Designing an antibody Fv against a Eubacteriales pilin

The target pilin sequence: MLTAIAIPVFTAQLEKSREATDQANLRSAYAEQMTNLLTWDGTSTITPITVTSKQTQPNWQSNNNASAIMIADGINGSNGQSGFSATAKTGGATWEIGADTTNMKITCK

The starting Fv, numbered sequentially along each chain (H: marks heavy-chain residues, L: light-chain residues, and target residues have no prefix): VH: QVQLVQSGAEVKKPGSSVKVSCKASGGTSSNPAFSWVRQAPGQGLEWMGGINGFNGRTNYAQKFQGRVTITADESSAYMELSSLRSEDTAVYYCATIVFLDYSAVMAYWGQGTLVTVSS VL: DIQMTQSPSTLSASVGDRVTITCRASQNVYDYLAWYQQKPGKAPNLLIYKASNLLTGVPSRFSGSGSGTEFTLTISSLQPDDLATYYCQQSRKGQTFGQGTKVEVK

Structure prediction before any mutation:
Amino acid sequence: MLTAIAIPVFTAQLEKSREATDQANLRSAYAEQMTNLLTWDGTSTITPITVTSKQTQPNWQSNNNASAIMIADGINGSNGQSGFSATAKTGGATWEIGADTTNMKITCK
Amino acid sequence: QVQLVQSGAEVKKPGSSVKVSCKASGGTSSNPAFSWVRQAPGQGLEWMGGINGFNGRTNYAQKFQGRVTITADESSAYMELSSLRSEDTAVYYCATIVFLDYSAVMAYWGQGTLVTVSS
Amino acid sequence: DIQMTQSPSTLSASVGDRVTITCRASQNVYDYLAWYQQKPGKAPNLLIYKASNLLTGVPSRFSGSGSGTEFTLTISSLQPDDLATYYCQQSRKGQTFGQGTKVEVK
Repeated sequence: MLTAIAIPVFTAQLEKSREATDQANLRSAYAEQMTNLLTWDGTSTITPITVTSKQTQPNWQSNNNASAIMIADGINGSNGQSGFSATAKTGGATWEIGADTTNMKITCK
Repeated sequence: QVQLVQSGAEVKKPGSSVKVSCKASGGTSSNPAFSWVRQAPGQGLEWMGGINGFNGRTNYAQKFQGRVTITADESSAYMELSSLRSEDTAVYYCATIVFLDYSAVMAYWGQGTLVTVSS
Repeated sequence: DIQMTQSPSTLSASVGDRVTITCRASQNVYDYLAWYQQKPGKAPNLLIYKASNLLTGVPSRFSGSGSGTEFTLTISSLQPDDLATYYCQQSRKGQTFGQGTKVEVK
């Protein structure tokens, strides 16, 4: 009885843990790229940061099955920019976290 | 579409300084990144340095470190070259940096400013 | 600073010829390399970014290849309008141009 109920609950908790890891890695990449953007000398390429997804299910299970989740607020003074969002990806896919120096924002693909 | 307009031609004596201005218009950014590139008569392009107009950070080519000062305000950049020599006779270009597929490129160029250094 | 060495310095070719210009970096620049065309009396124009991507509006006879330290600009069939000087430029660390290749049409 308990084992049959505990296995499905454990599997769901593993997926939420994978999504939490992905979101933490995305926030870390965003923070790094924001620092690169704000300290950019105007001359050199800012190389994108790759984050490999750990989540295994479509959408963000931990956020009501949403297709995208807000990771961080946008830069103060960015013209018309909303916050930094990431579309869910299945395991082994990648997010590419880049800098847009023209619009002073961080991008996620 | 960004347009860059530079200040007019200058004639300078050796040992003096020159300051060339570059005004950007037509873009959505009020503080673009600027680079300065010069070209001596019959010679190639030579990058001098650049500035992030948002934060004022600069990067100078080693050859010009100590003689060049690049500054910017909201829509303009300025390049000052000191201790001028006859070898500094060149056309001085400003350009803006954009990222295309994450690669920094000089997409928009000013018309160039001729600086002649002669006795 | 990263040094960029471009060859040849001058190239003379007939209309319709395949033209190849090479560019070598002193350090790995990955694919952060651009090619510019400069016609006499004009500012340079961007042709190719990120080693191989053709800017919109540039004729398809232009192509770029390479990565790391070795790069090539190719004009598959030289036209009279291609009389210009061509520069490679790295953007991994600051900016550095090659010394240029002047292309003359016979």

Every structure and binding outcome here comes from computational prediction rather than measurement.

The first mutant, L:G94→A, replaces a CDR-L3 glycine whose backbone hydrogen-bonds to S44. In the prediction, it appears to compromise binding. The alanine makes no steady contact, and the H:N52–D41 backbone bond and L:Y32–T47 hydrogen bond also disappear. The loop may need glycine's conformational freedom to reach S44. The starting design remains the template.

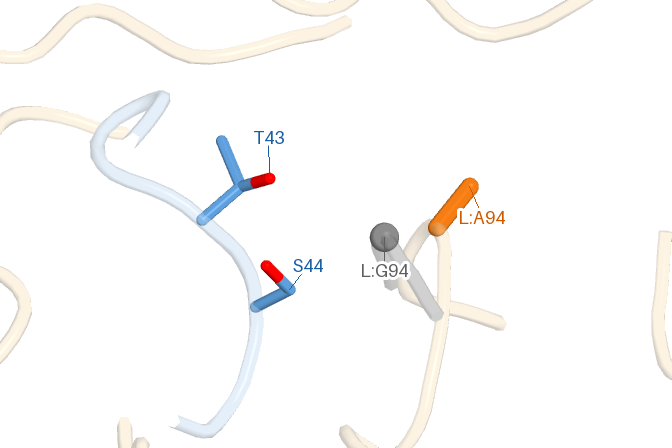
L:G94→A near target T43 and S44, with the old side chain gray, the new one orange and target residues blue. Here and below, any dashes link polar atoms that lie close in one sampled model; some don't hold up in repeat predictions, and the text doesn't count them.

H:N59→D changes a CDR-H2 asparagine that packs against and hydrogen-bonds to D41 and T43. The swap is roughly neutral for predicted affinity and is not kept. Aspartate retains the T43 bond but puts a negative charge beside D41, and H:N52 loses its hold on that residue. A new bond from H:R57 to the T39 backbone may compensate.

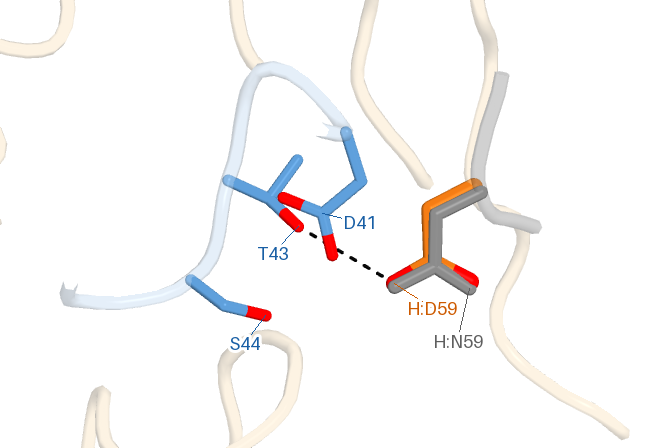
H:N59→D with target D41, T43 and S44.

H:N52→L + H:F99→Y + L:S91→R touches three loops. H:N52 bonds to the W40 and D41 backbone, H:F99 lies against W40, T45, I46 and T101, and L:S91 bonds to T45. The mutant is expected to lose affinity relative to the template. It has no reliable pose, so blame cannot be assigned, though leucine cannot supply asparagine's side-chain hydrogen bond.

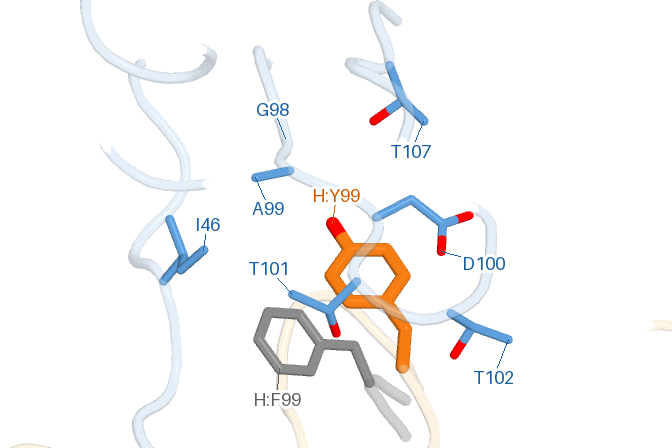
H:F99→Y with target I46, T101, T102 and neighbors.

H:I51→L + H:N52→T + H:F99→I varies two of those positions again, along with H:I51, which only grazes D41, G42 and T43. The computed verdict is that binding weakens. The placement is again uncertain; a shorter side chain at H:52 might miss the W40 backbone, but no swap is isolated.

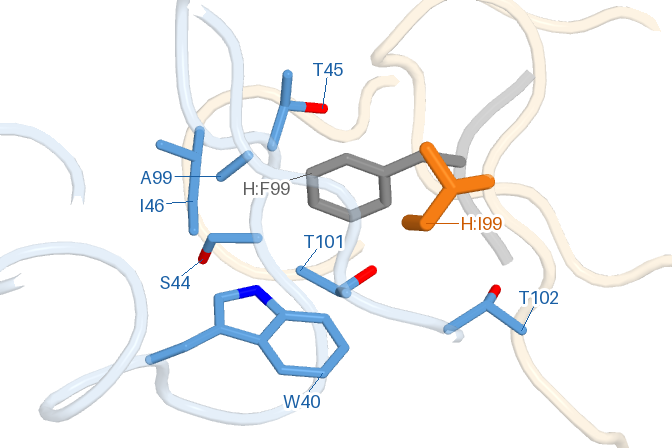
H:F99→I with target W40, T45, I46, T101 and neighbors.

H:I97→P + H:F99→I + L:Y32→L pairs the H:F99 swap with changes to H:I97, which rests on W40, and L:Y32, which packs against T45 and bonds to T47. Together they reduce modelled binding, and no dependable pose emerges. Proline could distort CDR-H3, and leucine lacks tyrosine's hydroxyl, but both explanations are guesses.

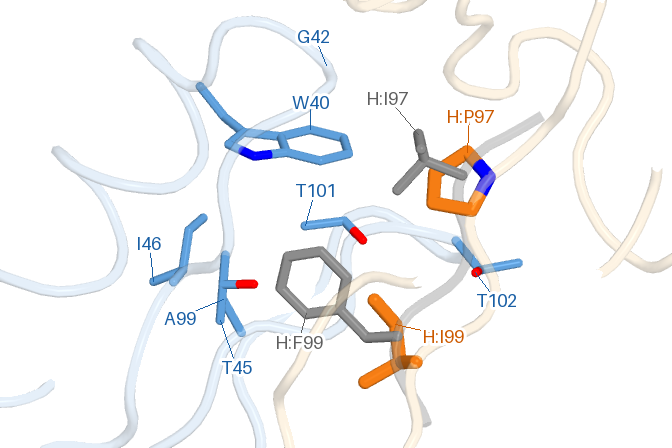
H:F99→I and H:I97→P with target W40, G42, T45, I46 and neighbors.

In H:T28→G + H:Y102→L + L:G94→L, the threonine has no steady contact, the tyrosine lies across P48, E96, G98 and K109, and the glycine bonds to S44. Predicted binding appears to suffer badly, with no trustworthy pose. L:G94→L is a reasonable suspect, since even alanine there was unfavorable.

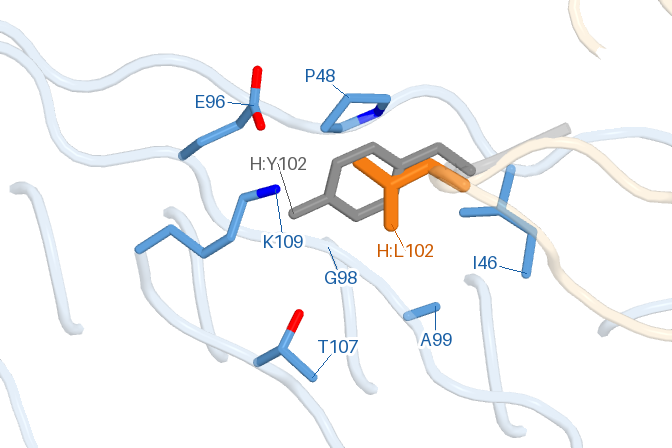
H:Y102→L, laid onto the earlier design's pose, with target P48, E96, G98, K109 and neighbors.

H:F99→S, on its own, removes the CDR-H3 ring that lies against W40, T45, I46 and T101. The swap enhances predicted affinity and gives us a new template. The serine makes a backbone hydrogen bond to T102, while H:Y102 gains packing against A99 and a bond to T107. A small polar residue probably lets the loop settle better against this threonine-rich surface.

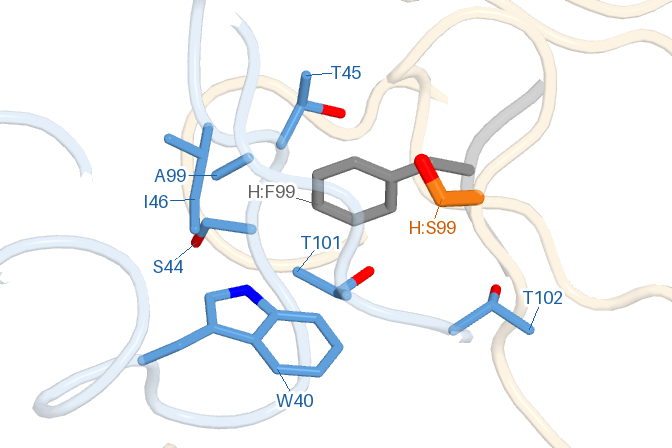
H:F99→S with target W40, I46, T101, T102 and neighbors.

H:Y102→L now comes alone, replacing a tyrosine that covers P48, G98, A99 and K109 and bonds to T107. The model shows a gain in affinity over the template, and the swap is carried forward. Leucine trades those contacts for packing against D100, and H:R57 slips off D41. The contacts do not explain the gain, though a smaller side chain may fit the strand more easily. Evidently a swap from a poor combination can be useful in another background.

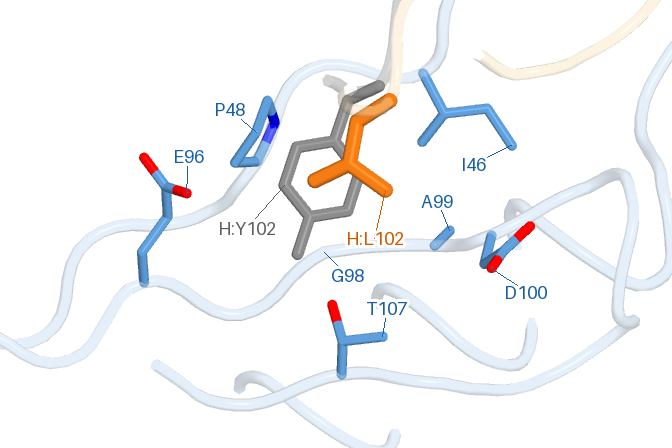
H:Y102→L with target P48, G98, A99, D100 and neighbors.

H:N55→L + H:S99→N + L:Y32→H alters the residues bonding to the L38 and W40 backbone, to T102 and to T47, respectively. The combination is computed to destabilize binding. H:N99 and L:H32 preserve their bonds, and H:N99 adds one to T101, but H:L55 merely packs against M104. H:A33 and H:N52 also lose contacts with W40, and H:D101 approaches the like-charged E96. The lost backbone bonds are a plausible cause.

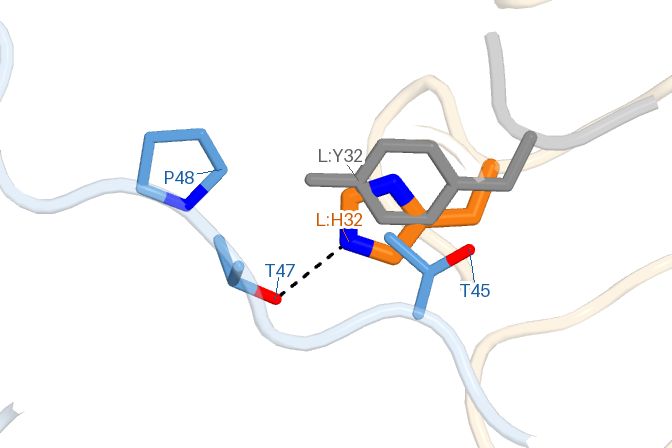
L:Y32→H with target T45, T47 and P48.

H:N55→M changes only the asparagine that bonds to the L38 and W40 backbone. This reduces predicted binding. Methionine just brushes L38, H:N52 loses its D41 contacts, and H:I97 shifts from W40 to T43. As with leucine, the likely problem is a greasy side chain facing backbone groups that need a polar partner.

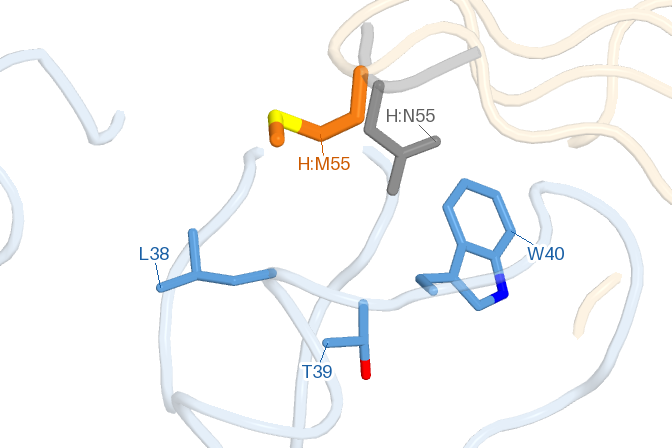
H:N55→M with target L38, T39 and W40.

H:L102→F puts a ring in place of the leucine beside D100. In the model, this appears to weaken binding. Phenylalanine reaches P48, G98 and A99, much as tyrosine did. Both aromatics fare worse than leucine, which suggests that fit matters more here than surface covered.

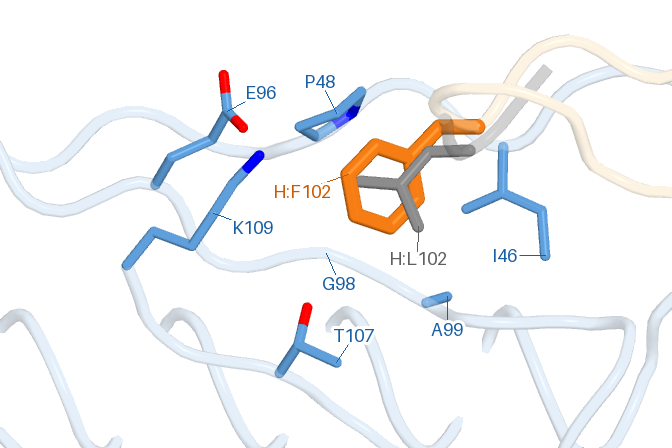
H:L102→F with target P48, G98, A99 and neighbors.

H:N55→D + H:R57→G + H:I97→V changes the same backbone-bonding asparagine, an arginine lying against T39 and the isoleucine on W40. Predicted affinity falls sharply, and the pose is unreliable. Aspartate cannot donate hydrogen bonds as asparagine does, and losing arginine leaves CDR-H2 more negative near D41, though neither effect is isolated.

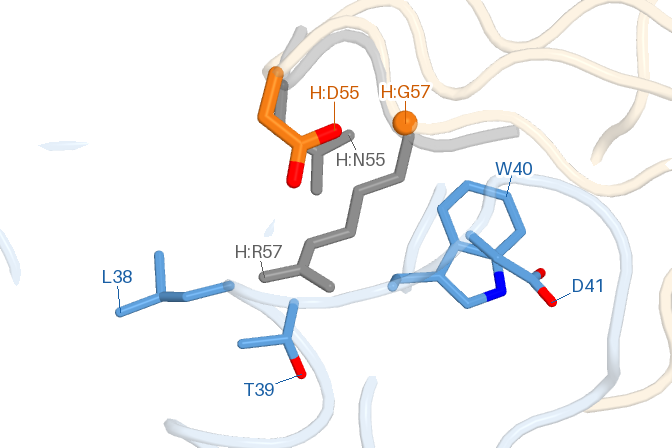
H:N55→D and H:R57→G, laid onto the earlier design's pose, with target L38, T39, W40 and D41.

L:Y30→D replaces a CDR-L1 tyrosine that only skims T47. The mutant is expected to bind about as well as the template, which stays. Aspartate makes no steady contact, consistent with a peripheral position. L:Y32 lets go of T47 while H:R57 regains D41, so the T47 contact may be dispensable.

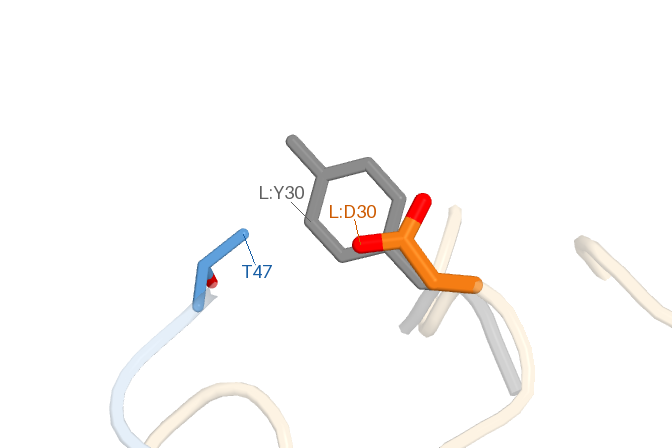
L:Y30→D with target T47.

H:N59→M + H:I97→V + H:S103→V changes the asparagine bonded to D41 and T43, the isoleucine on W40 and a serine grazing T45. The computed verdict is stronger binding, and all three swaps enter the template. H:M59 packs against D41 without the old bonds, H:V97 stays on W40, H:V103 still only grazes T45, and H:S99 gains a bond to T101. CDR-H3 may seat better, but no single swap can take the credit.

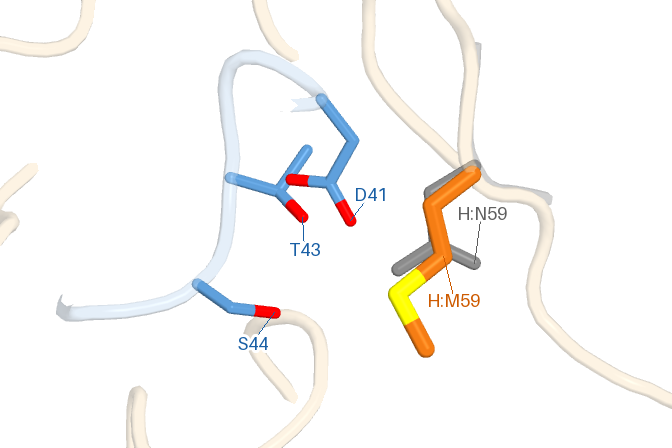
H:N59→M with target D41, T43 and S44.

H:V97→F enlarges the CDR-H3 side chain resting on W40. It cuts predicted binding severely. The ring reaches G42 and T43 as well as W40, while L:Q95 loses its packing against T43. It probably crowds the target loop in a space better suited to valine or isoleucine.

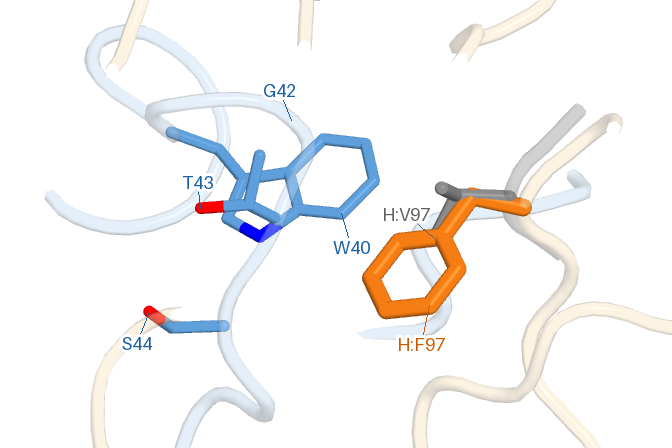
H:V97→F with target W40, G42, T43 and S44.

H:S29→R + L:Y32→I + L:Q95→W replaces a serine at the fringe of T102, the tyrosine against T45 and T47, and a glutamine that packs against T43 and bonds to its backbone. Modelled binding appears much weaker, with no reliable pose. Tryptophan may be too bulky beside T43, but the three effects cannot be separated.

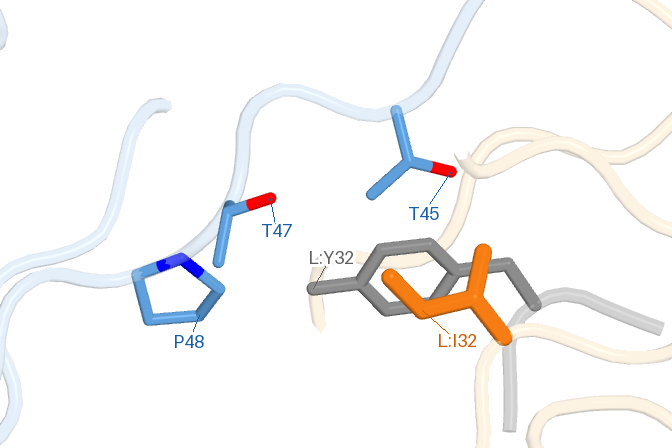
L:Y32→I with target T45, T47 and P48.

The best design overall carries H:N59→M + H:I97→V + H:F99→S + H:Y102→L + H:S103→V, with the light chain unchanged. It is predicted to bind far better than the start, and its modelled interface is confident.

Its sequence: VH: QVQLVQSGAEVKKPGSSVKVSCKASGGTSSNPAFSWVRQAPGQGLEWMGGINGFNGRTMYAQKFQGRVTITADESSAYMELSSLRSEDTAVYYCATVVSLDLVAVMAYWGQGTLVTVSS VL: DIQMTQSPSTLSASVGDRVTITCRASQNVYDYLAWYQQKPGKAPNLLIYKASNLLTGVPSRFSGSGSGTEFTLTISSLQPDDLATYYCQQSRKGQTFGQGTKVEVK

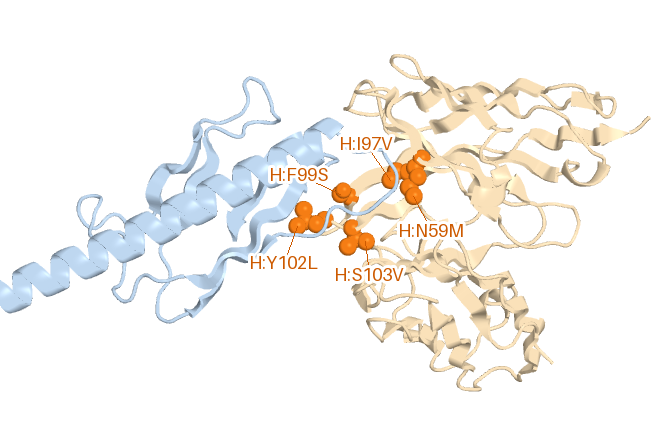
The final complex, with the target pale blue, the binder pale orange and side chains that differ from the start as orange spheres.

The predictions favor a binder that holds the target's L38–T47 stretch largely through backbone hydrogen bonds. That means asparagines at H:52 and H:55 for L38, W40 and D41, with L:Q95, L:G94 and L:S91 following T43, S44 and T45. H:A104 also bonds to T45, L:Y32 covers T45 and T47, and H:F54 rests on M104. H:59 accepts methionine beside D41, at least alongside its companion swaps.

In CDR-H3, the predictions favor modest side chains: valine or isoleucine at H:97 against W40, serine at H:99 by T101 and T102, and leucine at H:102 against G98 and D100. They argue against aromatic rings at these three positions, hydrophobic replacements for H:N55 and adding a side chain at L:94, even when the larger residue touches more of the target.